# Nanobody design against a SET domain-containing protein

Target, a SET domain-containing protein: MMSLIEVKYISQKKGKGVFATRDIQKNALVDIAHVVPILNKEYKKIKRTVLYNYIYIWEDPKYFPEYKYAITLSISQFINHSYKPNIEYRNDYDNCVIKYHALHDIPKGEELTTNYNGVVLCKDSVWFKVE

Starting nanobody (both chains numbered sequentially): QVQLQESGGGLVQPGGSLRLSCAASGSVSRINVMGWYRQTPGNQRELVATIVTEYQTIYADSLKGRFTISRENAENTVYLQMNSLKPEDTAIYYCKYLVLDRDEDLVDYWGQGTQVTVSS

Folding the sequences together gives this model.
């Protein structure tokens, strides 16, 4: 099965981005990102590192309050932010994954973006400004 | 730092409706998740609903369709619309905010609770 998404370098300033390898239809599942939940005490050890920019809020009710944080092990970690996104993500706590779906049709070669608000912790990161 | 105040609880007949609200005040930096929990005597608090964005909500299975969570970001306020209330919905309802503090830690803030009583 050929992947619907690929990572490309955008520029030295912007770093990486994720792009469609073919036309993607609205509502299509584009990726399943496996989640590594992070114990609250272990988060304390990484929050002052570059890894802070990749932390998702992960508050599975079954494990409340021991876990509030996670990282994913997928190229979807490189999906950039937009206030006009073409990708939404949904936490699937039962399967310990984040599922990414197209909000509308995405032409081949178009960059995938999602809205980081309320999900990713990064606020004033060392990354480039979001457009 | 963050202080939460619930309102809108009370006594209601079966089949009735109530709208709970919870407002945050104090030193608010970033509110990431808002939610409602409820508790009956002798039981643990249970999830009612949470909201991350206007489009990312989670409801307890038995309450879906009767309860709707929403948020007003300009005033840091979360709402719970409760319709078709049943006696088993009688509980203390607590709001909870998950807030990113100045040390980049996610901290839970709880309200003091508001009583909802559904009885004939």
């Amino acid at each position: 099965m050929m992947s619907l998404i690929e990572v490309k370098y955008i520029s030295q300033k912007k770093g990486k981005g994720v792009f469609a390898t073919r036309d993607i239809q609205k509502n299509a599942l584009v990726d399943i990102a496996h989640v590594v939940p992070i114990l609250n005490k272990e988060y304390k050890k990484i929050k002052r590192t570059v890894l802070y920019n990749y932390i998702y809020i992960w508050e599975d009710p079954k494990y409340f309050p021991e876990y509030k944080y996670a990282i994913t092990l997928s190229i979807s970690q490189f999906i950039n932010h937009s206030y006009k996104p073409n990708i939404e993500y949904r936490n699937d706590y039962d399967n310990c994954v984040i599922k990414y779906h197209a909000l509308h049709d995405i032409p081949k070669g178009e960059e995938l973006t999602t809205n980081y608000n309320g999900v990713v912790l990064c606020k004033d990161s060392v990354w480039f400004k979001v457009e | 730092q963050v202080q939460l105040q619930e309102s809108g609880g009370g006594l209601v007949q079966p089949g009735g409706s109530l709208r709970l609200s919870c407002a945050a005040s104090g030193s608010v930096s970033r509110i990431n998740v808002m939610g409602w929990y409820r508790q009956t005597p002798g039981n643990q608090r249970e999830l009612v609903a949470t909201i991350v964005t206007e489009y990312q909500t989670i409801y307890a299975d038995s309450l879906k369709g009767r309860f709707t969570i929403s948020r007003e970001n300009a005033e840091n306020t979360v709402y719970l619309q409760m319709n078709s209330l049943k006696p088993e919905d009688t509980a203390i309802y607590y709001c909870k905010y998950l807030v990113l503090d100045r040390d980049e830690d996610l901290v839970d803030y709880w309200g003091q609770g508001t009583q909802v009583t559904v009885s004939s």

All structures and binding effects here are computed predictions, not measurements.

## Trial 1: T53V + L100E + D103N + D105E

Against the starting design, which serves as the reference, T53V + L100E + D103N + D105E likely loses heavily on binding. In the reference's CDR3, Asp103 hydrogen-bonds through its backbone to target Lys47 and Arg48, and Asp105 forms salt bridges with target Lys44 and Lys47. Binder Thr53 and Leu100 only graze the target. The variant has no reliable pose, and no single change can be blamed.

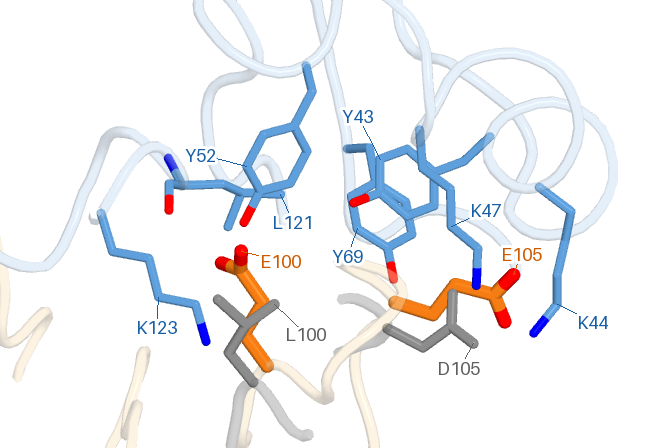
D105E and L100E, overlaid on the reference pose near target Lys44, Lys47 and Leu121, with old side chains gray, new ones orange and target residues blue. Here and below, any dashes link polar atoms that lie close in one sampled model; only those that persist from model to model count as bonds in the text.

## Trial 2: D103W

The predicted verdict on D103W is inconsequential. Binder Trp103 keeps the backbone hydrogen bond to target Lys47 but not Arg48, while binder Arg30 and Tyr55 gain packing. This position works through its main chain, which may explain why it accepts such a different side chain.

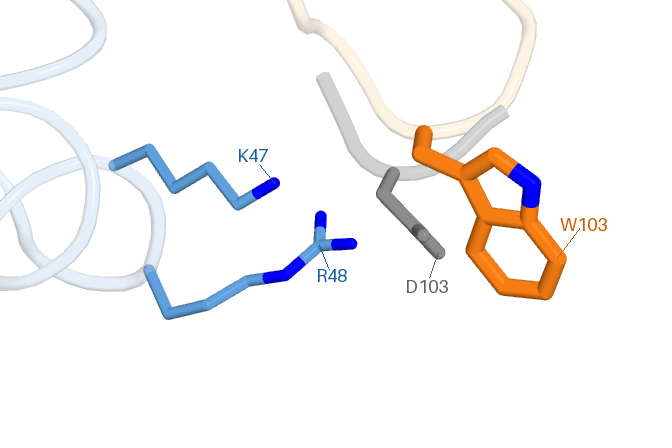
D103W beside target Lys47 and Arg48.

## Trial 3: N32S + L98W

The binder with N32S + L98W is predicted to underperform the reference badly. Binder Asn32, in CDR1, rests on target Ile57, and Leu98, in CDR3, lies against target Glu59 and Lys68. No dependable pose emerges. Tryptophan may crowd its site, or serine may give up useful contact.

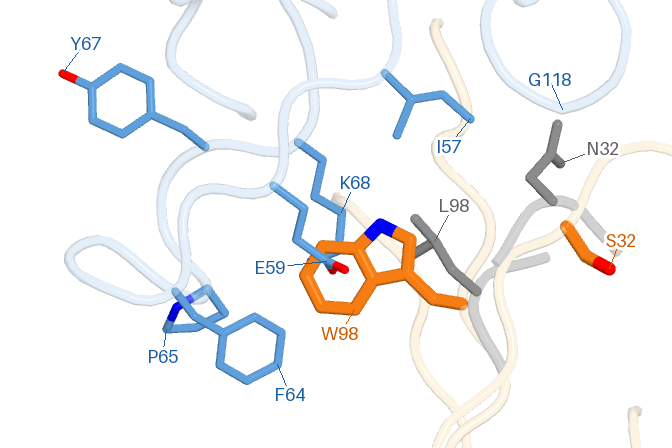
L98W and N32S, overlaid on the reference pose near target Ile57, Glu59 and Lys68.

## Trial 4: N32R

With N32R, predicted binding comes out stronger than for the reference. Binder Arg32 still touches target Ile57, and now also packs against Gly118 and hydrogen-bonds to the Leu121 backbone. The longer side chain plausibly helps by reaching this target loop. As the pose shifts, binder Tyr55 and Leu100 gain packing, while Glu104 loses its salt bridge to target Arg48. This variant becomes the reference.

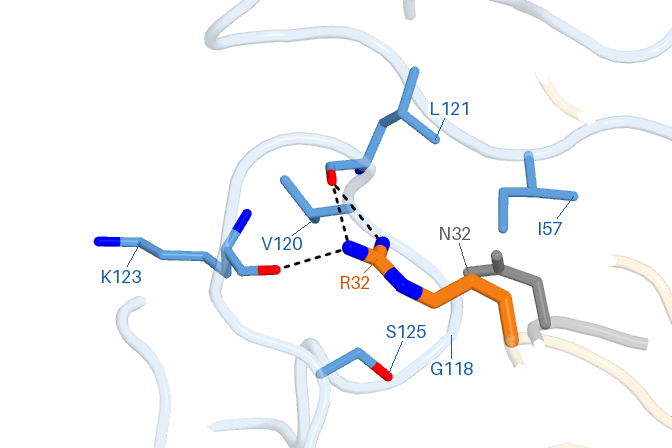
N32R among target Ile57, Gly118 and Leu121.

## Trial 5: R32L + M34F + K96H + E104I

With R32L + M34F + K96H + E104I in place, the modelled binder appears to fall far short of the reference, and its placement is uncertain. The changes remove binder Arg32's hydrogen-bonding group, Lys96's full charge opposite target Glu59, and the Glu104 carboxylate near target Tyr52. They also put a rigid ring where binder Met34 meets target Trp127. Any of these could matter.

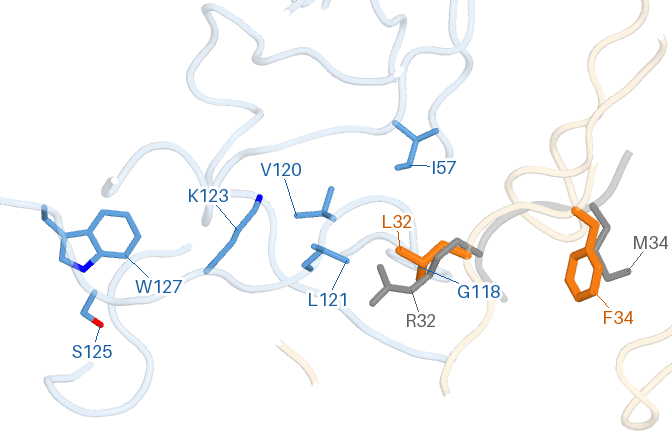
R32L and M34F near target Ile57, Leu121 and Trp127.

## Trial 6: Y97R + L106Y

The Y97R + L106Y variant's affinity is estimated to be much lower than the reference's, with no trustworthy pose. Binder Leu106 nestles among target Ile57, Lys68, Tyr69 and Leu121, where tyrosine may be too large. Binder Tyr97 has no lasting target contact, but arginine there could disturb the nanobody's fold.

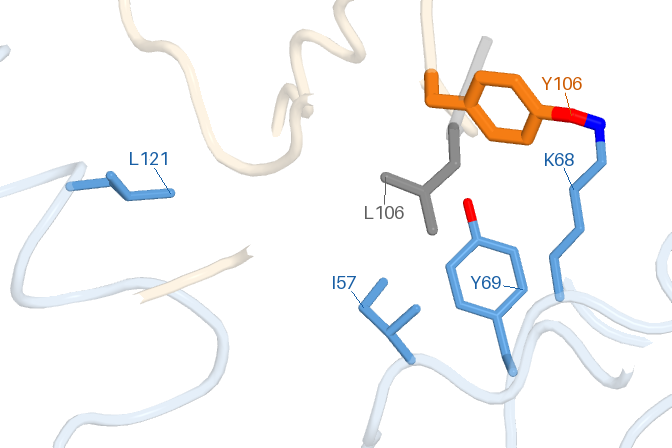
L106Y among target Ile57, Lys68, Tyr69 and Leu121.

## Trial 7: I31N + R32S

Against the reference, I31N + R32S likely loses on binding by a wide margin. Binder Ile31 offers a nonpolar surface to target Trp127, and Arg32 reaches the target's Leu121 backbone. Polar asparagine and short serine may weaken both contacts, although the structure is too uncertain to tell.

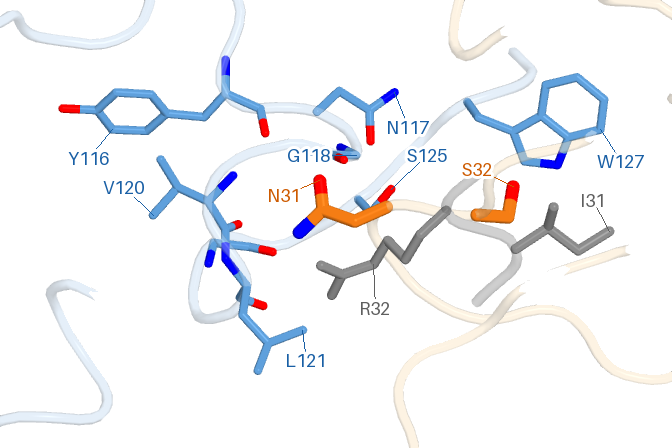
I31N and R32S, overlaid on the reference pose near target Gly118, Leu121 and Trp127.

## Trial 8: I31G + Y55F + L100S + D105L

The predicted verdict on I31G + Y55F + L100S + D105L is strongly detrimental. The binder gives up the side chains facing target Trp127 (Ile31) and Leu121 (Leu100), plus Asp105's charge opposite two target lysines. Binder Tyr55, against target Pro85 and Leu103, loses only its hydroxyl. No convincing pose remains, and the effects cannot be separated.

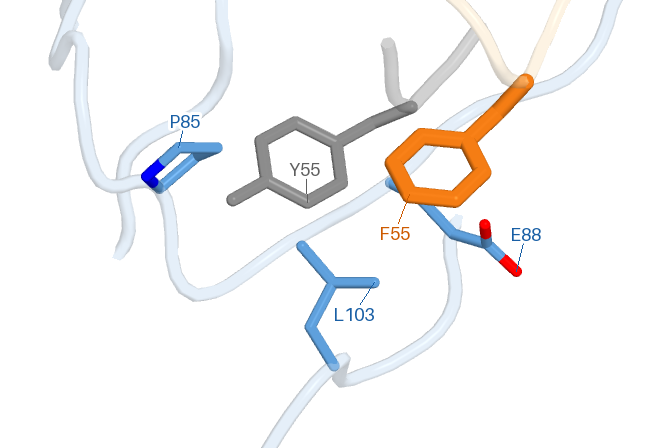
Y55F near target Pro85, Glu88 and Leu103.

## Trial 9: I31L + L100Y + L106I + D108M

The binder with I31L + L100Y + L106I + D108M is expected to underperform the reference severely, and finds no clear docking position. Methionine cannot replace binder Asp108's salt bridge to target Lys68. The other changes reshape nonpolar contacts with target Trp127, Leu121 and Ile57, so shape may matter as well as charge.

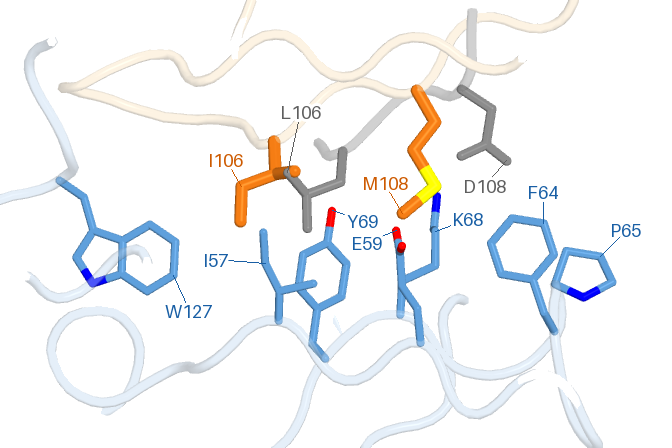
L106I and D108M near target Ile57, Phe64, Lys68 and Tyr69.

## Trial 10: R30D + V33R

With R30D + V33R, computed binding comes out stronger than for the reference. Binder Arg30 had no steady partner, whereas Asp30 pairs with target Lys123. Binder Arg33 keeps valine's contact with target Ile57 and adds a hydrogen bond to the Gly118 backbone. The pose shifts, trading some packing for new contacts such as binder Tyr37 on target Phe64. Either change could be responsible, and both enter the reference.

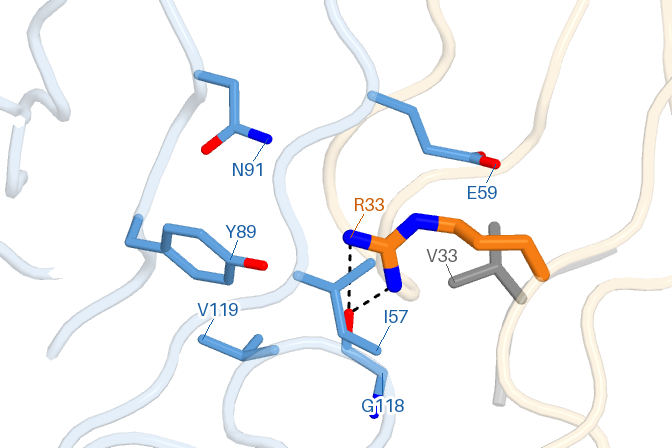
V33R near target Ile57, Glu59 and Gly118.

## Trial 11: E104D

With E104D in place, the binder appears to match the reference in predicted binding. Like the glutamate, binder Asp104 contacts target Tyr43, Arg48 and Tyr52, and it adds a hydrogen bond to Tyr52. Either acid seems to suit this site. The reference keeps Glu104.

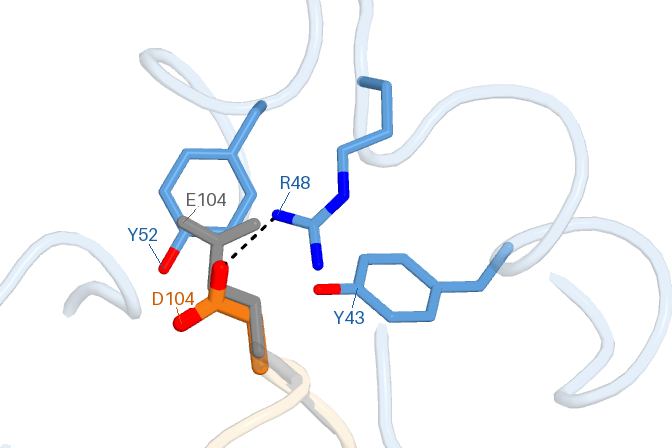
E104D beside target Tyr43, Arg48 and Tyr52.

## Trial 12: Y55R + I58L + L98I + L100V

The Y55R + I58L + L98I + L100V variant's affinity is estimated to be far below the reference's. Binder Arg55 forms a salt bridge with target Glu88 but loses tyrosine's packing on Leu103, while binder Leu58 adds contact with target Pro61. Binder Ile98 leaves target Glu59 and Lys68 for Ile57, and Val100 hardly reaches target Leu121. The pose moves, and binder Arg32 loses contacts. The new salt bridge apparently cannot offset the disrupted fit.

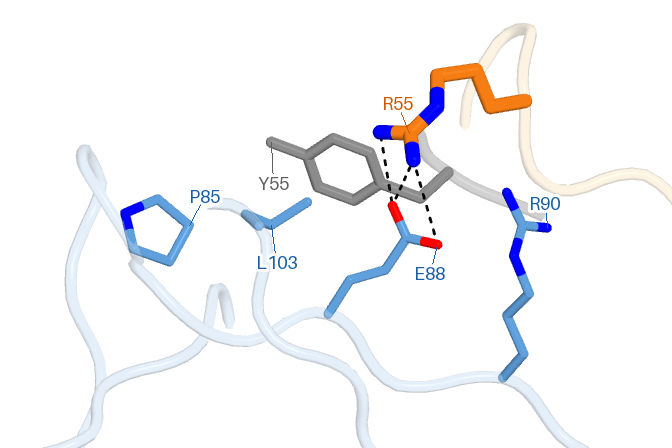
Y55R near target Glu88, Arg90 and Leu103.

## Trial 13: R32K

Against the reference, R32K likely ties on binding. Binder Lys32 keeps the packing on target Ile57 but drops the hydrogen bonds to the Val120 and Leu121 backbone. Length or positive charge may therefore matter more than those bonds. Arg32 stays.

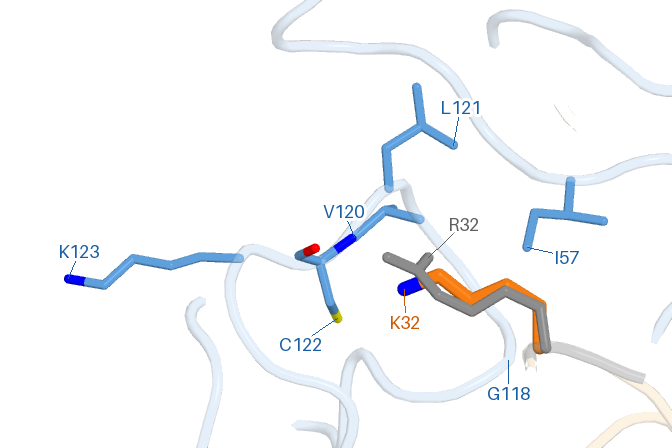
R32K near target Ile57, Val120 and Leu121.

## Trial 14: Q56S

The predicted verdict on Q56S is detrimental. Binder Gln56, in CDR2, lies along target strand residues Arg90 and Asn91, hydrogen-bonding to the latter's backbone. Serine bonds to target Tyr89 instead, and neighboring binder Tyr55 loses packing on target Glu88 and Leu103. Despite gains elsewhere, the shorter side chain seems to hold this strand less well.

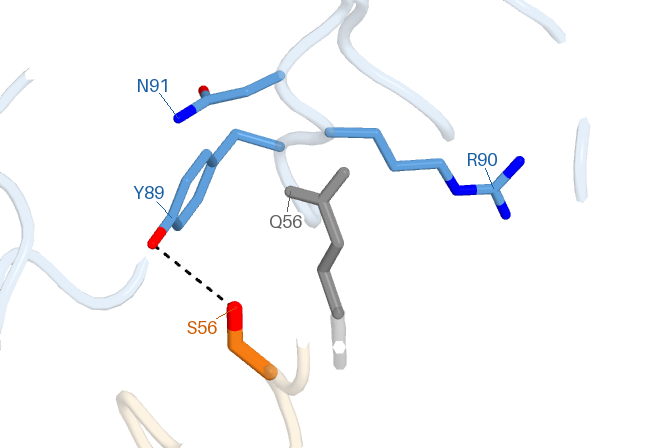
Q56S beside target Tyr89, Arg90 and Asn91.

## Trial 15: S29N + D30N + T53S + E104D

The binder with S29N + D30N + T53S + E104D is predicted to outbind the reference. Binder Asn29 and Asn30 have no steady contacts, and Ser53 keeps threonine's packing on target Tyr89. Target Lys123 now pairs with binder Asp104 instead of Asp30, while binder Arg32 loses its bonds to the target backbone. Since E104D alone tied, the gain probably involves the other changes, though the contacts do not show how. All four enter the reference.

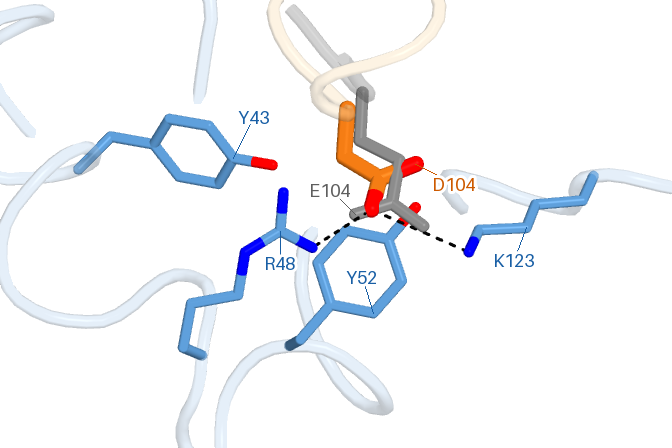
E104D among target Tyr43, Arg48, Tyr52 and Lys123.

## Trial 16: Y55L + L100F + D104E + D108N

With Y55L + L100F + D104E + D108N, predicted binding comes out much weaker than for the reference. Binder Leu55 retains only target Leu103, losing Glu88, Tyr89 and Arg90. Binder Glu104 no longer pairs with target Lys123, and Asn108 forfeits the salt bridge to target Lys68. Binder Phe100 touches more of the target than leucine did, but the losses seem to dominate.

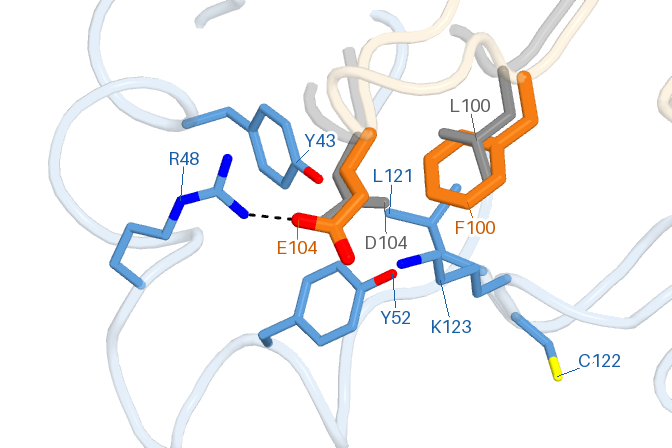
D104E and L100F near target Arg48, Tyr52, Leu121 and Lys123.

## What the predictions favor

The best design comes from trial 15 and carries S29N + R30N + N32R + V33R + T53S + E104D. It is predicted to bind far better than the start, with a confidently modelled interface.

Final sequence: QVQLQESGGGLVQPGGSLRLSCAASGSVNNIRRMGWYRQTPGNQRELVATIVSEYQTIYADSLKGRFTISRENAENTVYLQMNSLKPEDTAIYYCKYLVLDRDDDLVDYWGQGTQVTVSS

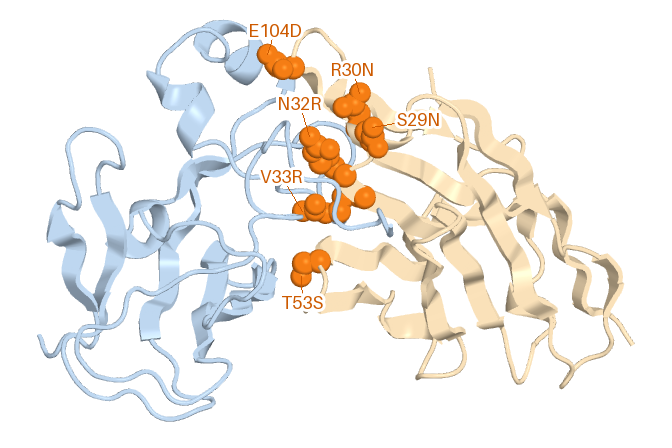
The final complex, with the target pale blue, the binder pale orange and side chains that differ from the start as orange spheres.

In CDR1, the predictions favor arginine or lysine at binder position 32, against target Ile57. Arg33 fits alongside, though it was never tested alone. In CDR2, they favor Gln56 over serine along the target's Tyr89 to Asn91 strand, with aromatic Tyr55 beside it.

In CDR3, the favored design matches charges: binder Lys96 with target Glu59, Asp104 with target Arg48 and Lys123, Asp105 with target Lys44 and Lys47, and Asp108 with target Lys68. Binder leucines 98, 100 and 106 supply packing, and framework Tyr37 and Trp110 meet target Phe64. Position 103 tolerates tryptophan, and 104 accepts either acid.

The predictions argue against shortening binder residues 32 or 56, neutralizing those CDR3 charges, or reshaping the leucines. Apart from Q56S, these warnings rest on combined changes, so they identify risks without proving any one residue essential.